# Reviewing a nanobody interface with toxin RelG

A single glutamate supplies the only acidic side chain at this site on the bacterial toxin RelG, among hydrophobic and basic helical residues and beside a strand near the N-terminus. All structures and binding outcomes here were computed, and none was measured.

Target sequence: MFQVIYTAKALKSLSKLDKTQARLIVAWIEKNLVNSSNPRFTGKNIKGDLADWRYRVGNYRILCHIIDQTITIEVVNIGHRKDIYK

Starting nanobody: QWQLVESGGGLVQAGGSLRLSCTASGFTLSDLSTGWYRQTAGNEREWVAAILSIGVELYADSVKGRFTISRDNAKNTVYLQMNSLKPEDTAVYYCAASEEFTARNERAYDYWGQGTPVTVSS

The predicted pose of the binder on its target:
């Protein structure tokens, strides 16, 4: 089962969101990704320097690196769909 | 040396309320995830609630709407307000803290209290 870790950038992004939106995103991650057996069941493959997978929660995107070798989903960044790819 | 100490457990009738406290010494809770687990005899621990370093609160479905977790950073204390208690809430309640940003991952919780028993009578 996969564990989830957050980068410093991801935590910084979460801390800048309003609390209600941050709660919804974290609740989604905790329910769907933490201890998951198939993290690629949802979301989409992406090409990025540090992230290879993306999930959606409303207008927000969760950019991840899925590391099969350590059974880990690394949350690299979280942000609004308009801003996240910059 | 560190310590987590729970208090506030006891006997209460169904429909009643209790407030559990968890006070840390030797480390600061405000920059950690702090959670509550509960355990009945012969069963594995069950996650109840957590408050994350950024102030986000999360709850197990079985307690959502009835329990409220909060943190008082000045007192280095986390509270669990338990309302509308049911006999099935009877358990030993454990406070735990993690240096990782997590709510439900039990294996990531490094600091554990001794537990405070709660009995809810019908």
């Amino acid at each position: 089962m996969f564990q989830v870790i957050y980068t410093a950038k991801a935590l910084k992004s979460l801390s800048k969101l309003d609390k209600t939106q941050a709660r919804l995103i974290v609740a989604w991650i905790e329910k769907n990704l933490v201890n998951s057996s198939n993290p690629r069941f949802t979301g989409k493959n992406i090409k990025g320097d540090l992230a290879d997978w993306r999930y959606r929660v409303g207008n927000y995107r969760i950019l991840c690196h899925i590391i099969d070798q350590t059974i880990t989903i690394e949350v690299v960044n979280i942000g609004h769909r308009k801003d996240i790819y910059k | 040396q560190w310590q987590l100490v729970e208090s506030g457990g006891g006997l209460v009738q169904a429909g009643g309320s209790l407030r559990l406290s968890c006070t840390a010494s030797g480390f600061t809770l405000s920059d950690l995830s702090t959670g509550w687990y509960r355990q009945t005899a012969g069963n594995e621990r069950e996650w109840v609630a957590a408050i994350l370093s950024i102030g986000v609160e999360l709850y197990a479905d079985s307690v959502k709407g009835r329990f409220t977790i909060s943190r008082d950073n000045a007192k280095n204390t986390v509270y669990l307000q338990m309302n509308s208690l049911k006999p099935e809430d009877t358990a030993v309640y454990y406070c735990a803290a993690s240096e990782e940003f997590t709510a439900r991952n039990e294996r990531a919780y490094d600091y554990w209290g001794q537990g405070t028993p709660v009995t809810v009578s019908s």

Residues are numbered sequentially along each chain, without an antibody scheme. At the start, the binder's CDR2 lay against the target's helices, with E57 salt-bridged to target K19 and R23. In CDR3, F101 rested against target Y6, L11, L14 and V26, while the backbones of A103 and R104 hydrogen-bonded to that glutamate, E30.

## Trial 1: V56I/E100R

With V56I/E100R, predicted binding improved over the starting design. In CDR2, isoleucine kept valine's contacts with target A22 and R23 and also reached V26. In CDR3, arginine hydrogen-bonded to target Q3, where glutamate had lacked a steady partner. Either change could have helped, and both were carried forward.

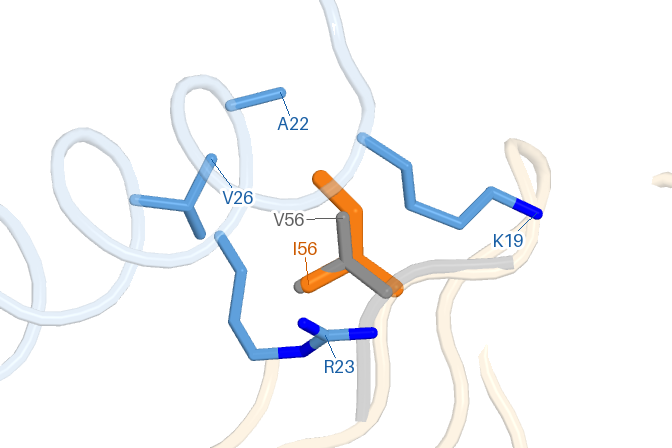
V56I beside target K19, A22, R23 and V26, with the old side chain gray, the new one orange and target residues blue. These views use one predicted model apiece and draw its polar contacts as dashes; the text goes by what most predictions agree on, which may be fewer bonds.

## Trial 2: A103R

Modelled affinity improved after A103R. This CDR3 position had met target E30 through a backbone hydrogen bond and packing; arginine formed a salt bridge with it and lay against V34, plausibly exploiting both charge and length.

The pose also shifted. Binder L52 met target V26, binder I54 met target S15, and binder L58 moved from target A27 to E30. Binder R100 lost its bond to target Q3, and binder F101 left target L11. The change was kept.

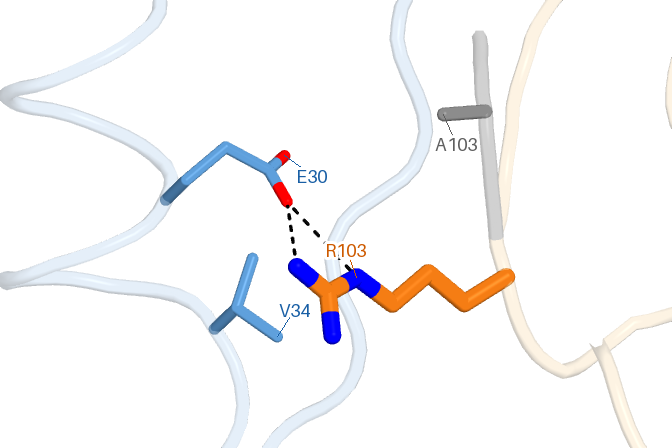
A103R with target E30 and V34, the old binder overlaid on the new pose.

## Trial 3: S33I/R100L

The S33I/R100L form was predicted to grip far less tightly than the running best. In CDR1, isoleucine turned serine's glancing touch on target L11 into packing, while leucine at 100 retained arginine's contact with target T7. Binder T102 gained a hydrogen bond to target Q3, but binder L52 lost target V26. These exchanges hardly explained so large a drop, and neither change was kept.

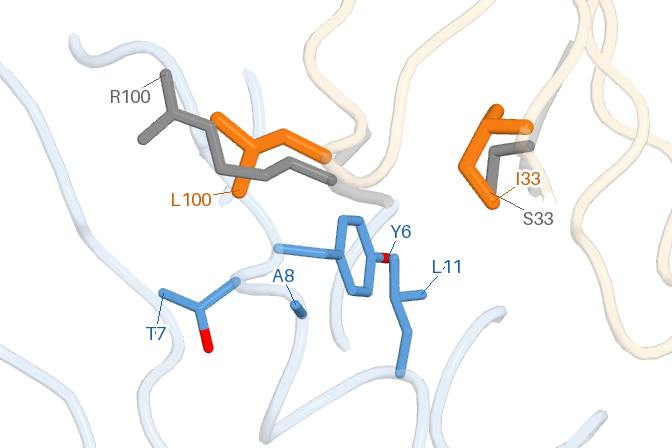
S33I/R100L near target Y6, T7, A8 and L11.

## Trial 4: A108V

There was reason to expect stronger binding from A108V. Alanine at this CDR3 position had made no lasting contact, whereas valine reached target I5. Covering that hydrophobic strand residue probably supplied the gain, and V108 joined the running best.

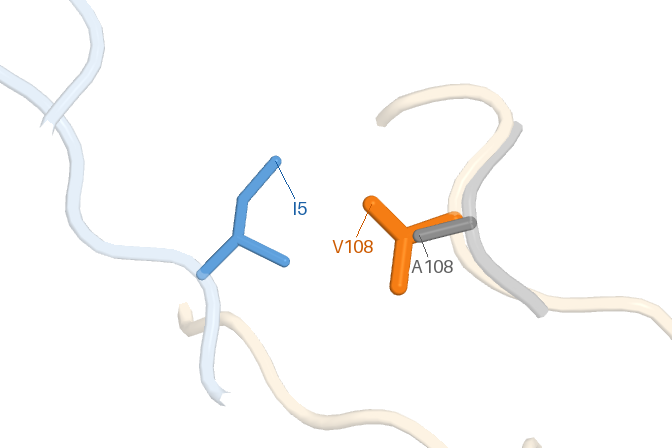
A108V beside target I5.

## Trial 5: I56V/T102Y

I56V/T102Y amounted to a large predicted setback. In CDR3, threonine had hydrogen-bonded to the backbone of target V4 and touched I5; tyrosine spread over Q3, V4 and I5 without that bond. Valine at 56 gave up target A22, and binder L58 and V108 lost target V26 and I5, respectively. A bulky ring may have fitted the strand poorly, though its effect was not isolated. Both changes were dropped.

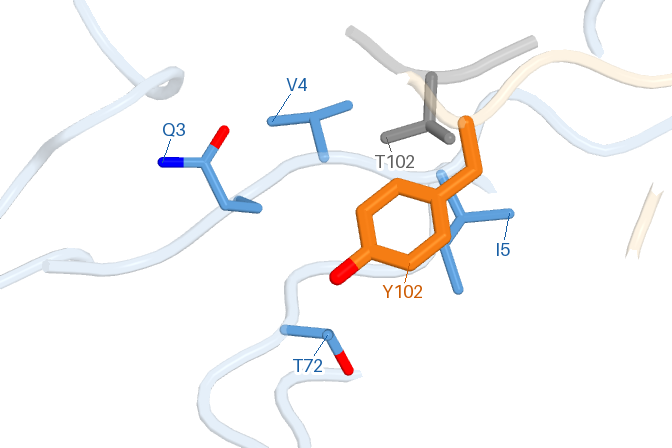
T102Y with target Q3, V4, I5 and T72.

## Trial 6: L52V

With L52V, the modelled binder performed much like the running best. This CDR2 leucine had only grazed target L11 and V26, and valine grazed L11 alone, while binder N105 gained a hydrogen bond to target Q3. Such light contact apparently left little to lose. L52 stayed.

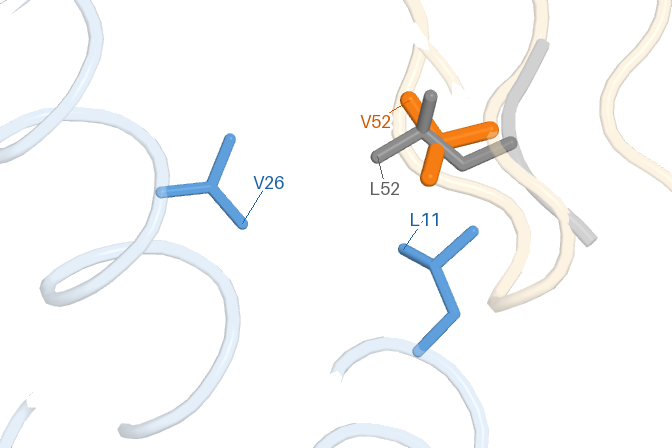
L52V near target L11 and V26.

## Trial 7: R100L/V108F

Under R100L/V108F, computed binding deteriorated relative to the running best. Leucine lay against target I5 and T7 as arginine had, and phenylalanine replaced valine against I5. The contacts did not explain the decline, although lost charge or added bulk might have mattered. The pair was discarded.

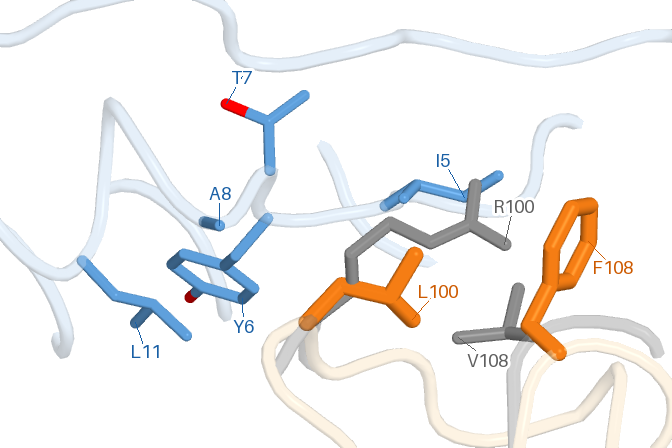
R100L/V108F beside target I5, Y6, T7, A8 and L11.

## Trial 8: I56V/E106I

Predicted affinity was essentially unchanged after I56V/E106I. Valine lost target A22 but held R23 and V26, and CDR3 position 106 had no steady partner before or after. The A22 contact seemed dispensable, unless the changes offset one another. Neither was adopted.

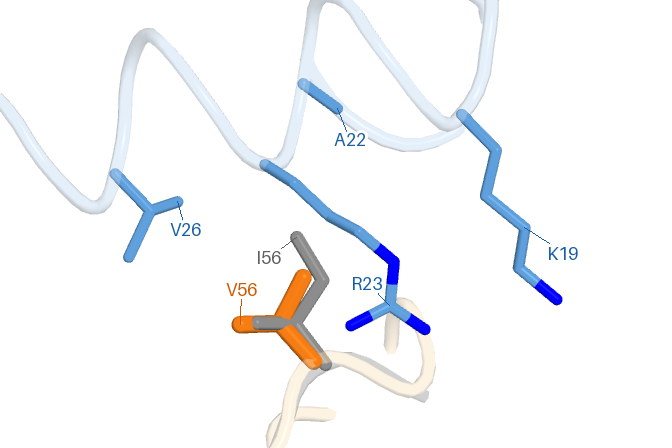
I56V with target K19, A22, R23 and V26.

## Trial 9: R103N

The R103N form held the target far less tightly in the model. Arginine's salt bridge to target E30 and packing against V34 gave way to faint contact with V4, E30 and V34. Short, neutral asparagine presumably lacked both the reach and the charge for this spot, so R103 remained.

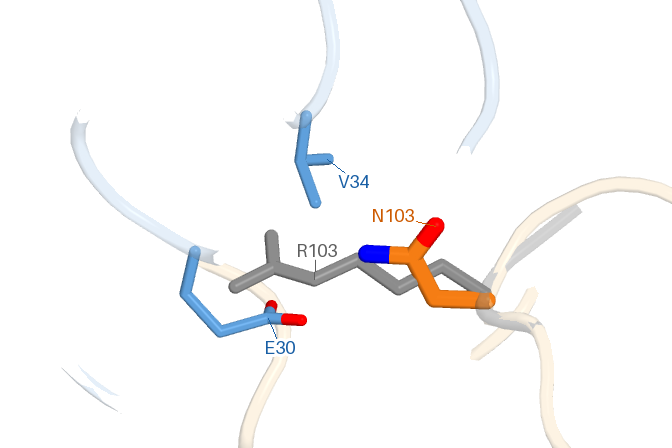
R103N beside target E30 and V34.

## Trial 10: F101L/R104L

F101L/R104L was expected to make binding much weaker. Leucine at 101 preserved the packing and backbone-to-backbone hydrogen bond with target Y6, and leucine at 104 still lay against target Q3. Elsewhere, binder L58 lost target V26 and binder V108 lost target I5, suggesting a wider loosening. The cost could not be assigned to either CDR3 change, and both were dropped.

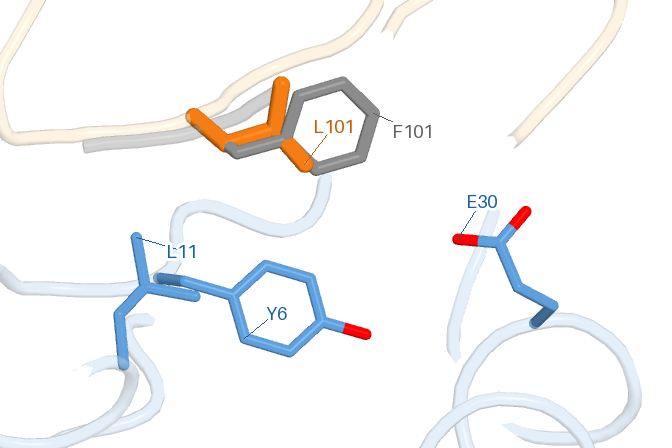
F101L with target Y6, L11 and E30.

## Trial 11: F101W

F101W alone was a large computed setback. Tryptophan kept phenylalanine's backbone bond and packing with target Y6, so the contacts offered no explanation. Its larger ring may have matched the available space less well. F101 was retained.

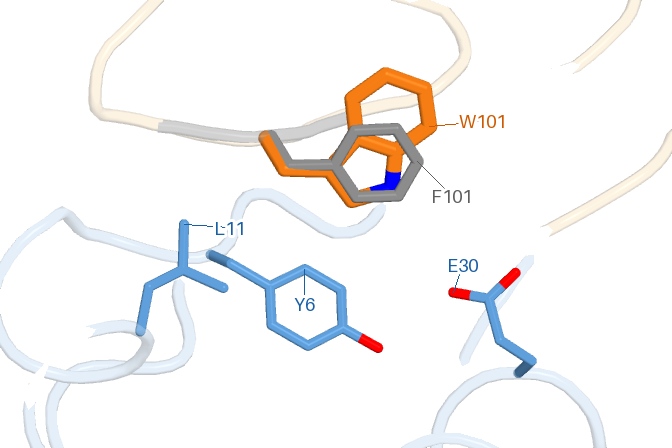
F101W near target Y6, L11 and E30.

## Trial 12: F101W/E106Q

The F101W/E106Q binder was predicted to fall far short of the running best. Tryptophan again preserved the interactions with target Y6, and glutamine at 106, like glutamate, found no stable contact. Given trial 11, tryptophan was the likely cause. Neither change went forward.

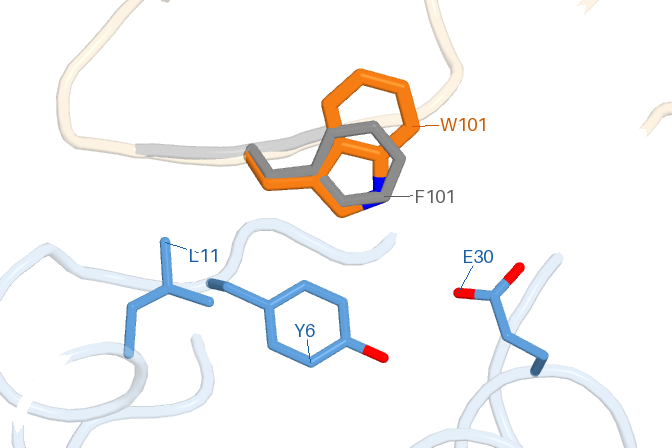
F101W, from the paired change, beside target Y6, L11 and E30.

## Trial 13: I56V/F101M

With I56V/F101M, modelled binding deteriorated sharply. Valine lost target A22, while methionine maintained the backbone bond and packing with target Y6. Since I56V had been tolerated in trial 8, suspicion fell on methionine, a flexible stand-in for a flat ring. The running best stood.

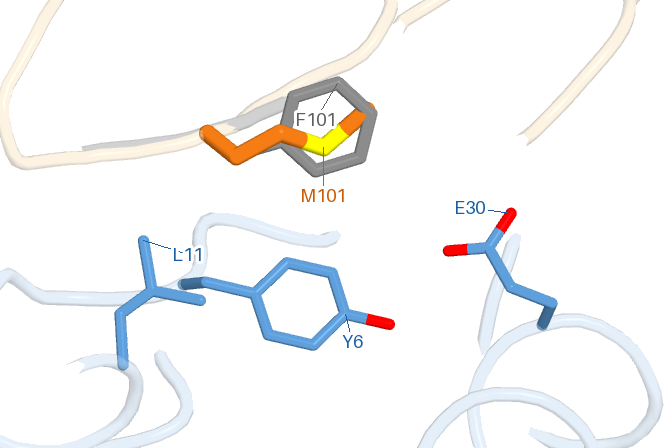
F101M with target Y6, L11 and E30.

## Trial 14: E106K

Computed affinity stayed about the same after E106K. Neither glutamate nor lysine engaged the target consistently, which probably explained why even a charge reversal mattered so little. The change was not kept.

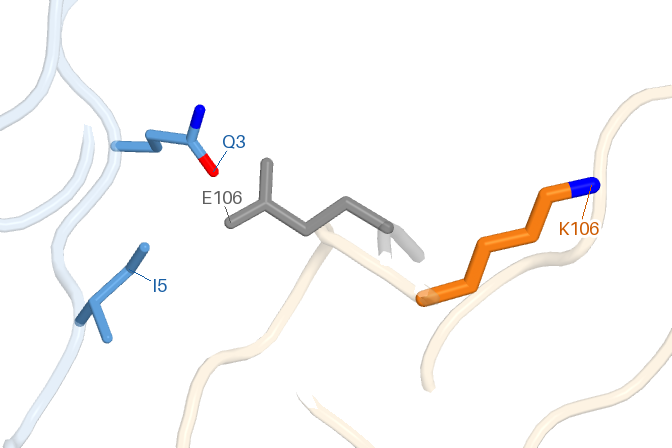
E106K shown with target Q3 and I5.

## Trial 15: I54N

The I54N form was predicted to grip about as tightly as the running best. This CDR2 isoleucine had rested against target L14 and S15, and asparagine kept only S15. Hydrophobic contact with L14 therefore appeared to contribute little. I54 stayed.

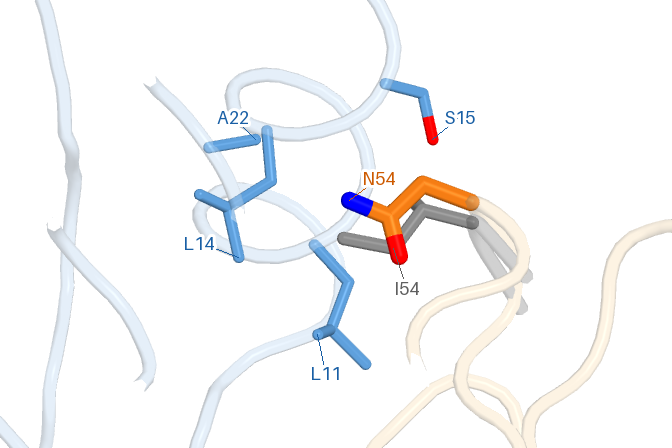
I54N near target L11, L14, S15 and A22.

## Trial 16: I56V/V108A

There was reason to expect weaker binding from I56V/V108A. Restoring these starting residues removed contact with target A22 and I5, respectively. Trials 4 and 8 together suggested that I5 was the costlier loss. Both reversions were discarded.

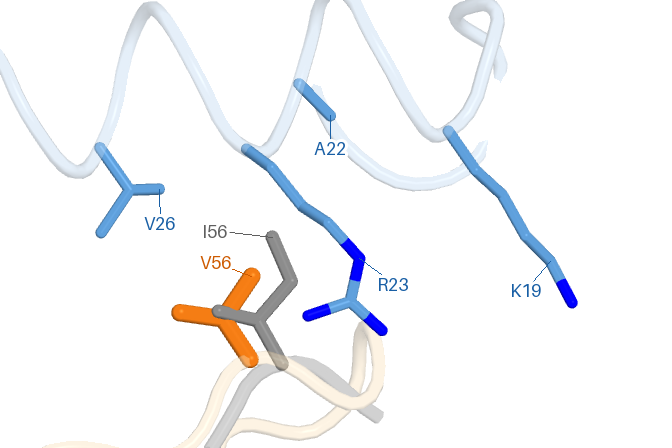
I56V beside target K19, A22, R23 and V26.

## Trial 17: T102S/E106L

T102S/E106L came out as a predicted improvement. Serine preserved threonine's hydrogen bond to the target V4 backbone and its contact with I5, while position 106 remained without a steady partner. Nearby, binder N105 gained a backbone hydrogen bond to target Q3 and contact with I5. The loop may have settled better along the strand, but neither change was tested alone. Both entered the running best.

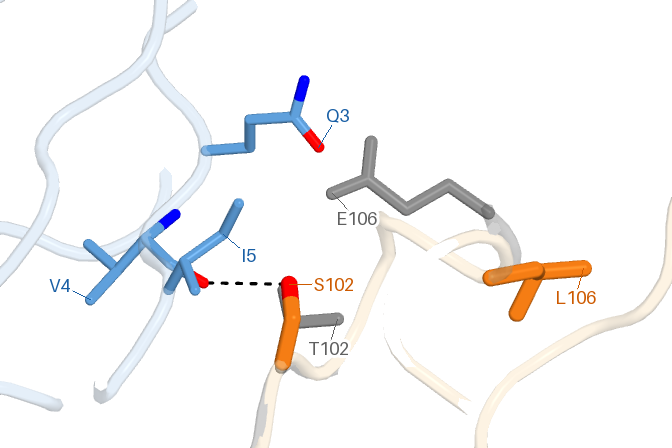
T102S/E106L with target Q3, V4 and I5.

## Trial 18: R103K/V108M

With R103K/V108M, the binder underperformed the running best in the model. Lysine kept the salt bridge to target E30 but lost V34, and methionine failed to hold target I5. Binder N105 also lost its backbone bond to target Q3. Preserving charge apparently could not offset these losses, whichever change caused the decline, and neither was kept.

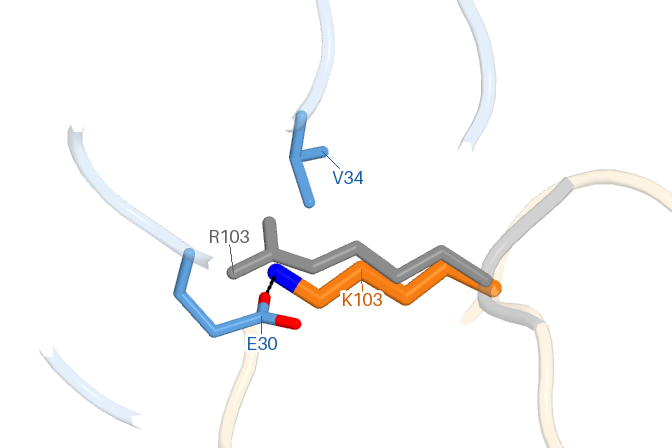
R103K beside target E30 and V34.

## Trial 19: R100I/V108L

Under R100I/V108L, predicted binding fell far below the running best. Isoleucine still touched target T7 and leucine still touched target I5. However, binder R104 lost its hydrogen bond to target N35, and binder N105 lost its backbone bond and packing with target Q3. The changes may have disturbed the loop between them, and both were dropped.

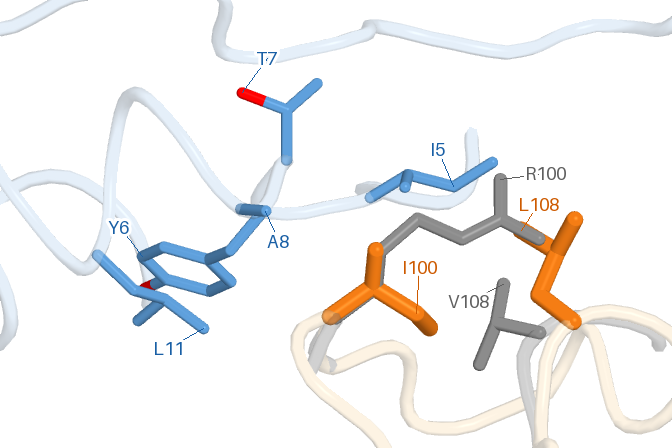
R100I/V108L near target I5, Y6, T7, A8 and L11.

## The final design

The overall best came from trial 17 and carried V56I/E100R/T102S/A103R/E106L/A108V. It was predicted to bind far better than the start, with a confidently modelled interface.

Final nanobody: QWQLVESGGGLVQAGGSLRLSCTASGFTLSDLSTGWYRQTAGNEREWVAAILSIGIELYADSVKGRFTISRDNAKNTVYLQMNSLKPEDTAVYYCAASERFSRRNLRVYDYWGQGTPVTVSS

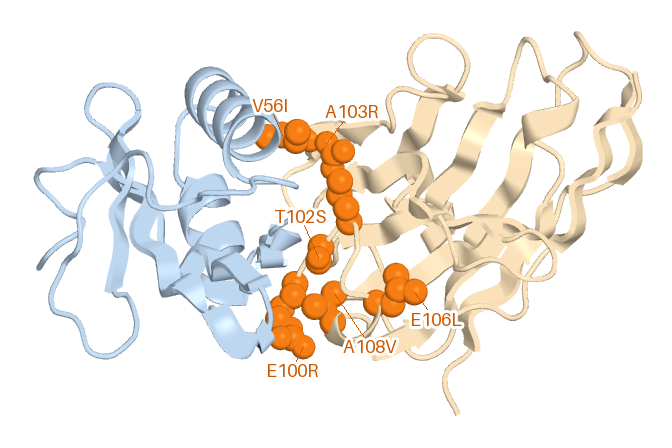
The whole final complex, with the target pale blue, the binder pale orange and side chains that differ from the start as orange spheres.

## What RelG wants from a binder

The predictions favored a CDR3 that followed the target's N-terminal strand while reaching its helical E30. The clearest preferences, each supported by a single change, were arginine at binder position 103 against target E30 and V34, valine at 108 against target I5, and phenylalanine at 101 against target Y6. A small hydroxyl side chain at 102 suited the target V4 backbone, and binder R104 and N105 added hydrogen bonds around target M1, Q3 and N35.

CDR2 covered the helices with the aliphatic L52, I54, I56 and L58, and appeared more forgiving: valine at 52 or 56 and asparagine at 54 were tolerated. Binder position 106 accepted either charge or a hydrophobic side chain.

The predictions argued against asparagine at 103, tryptophan at 101 and alanine at 108. On the less certain evidence of paired changes, they also disfavored leucine or methionine at 101, tyrosine at 102, lysine at 103, leucine at 104, isoleucine at 33, aliphatic replacements for R100, and hydrophobic residues larger than valine at 108.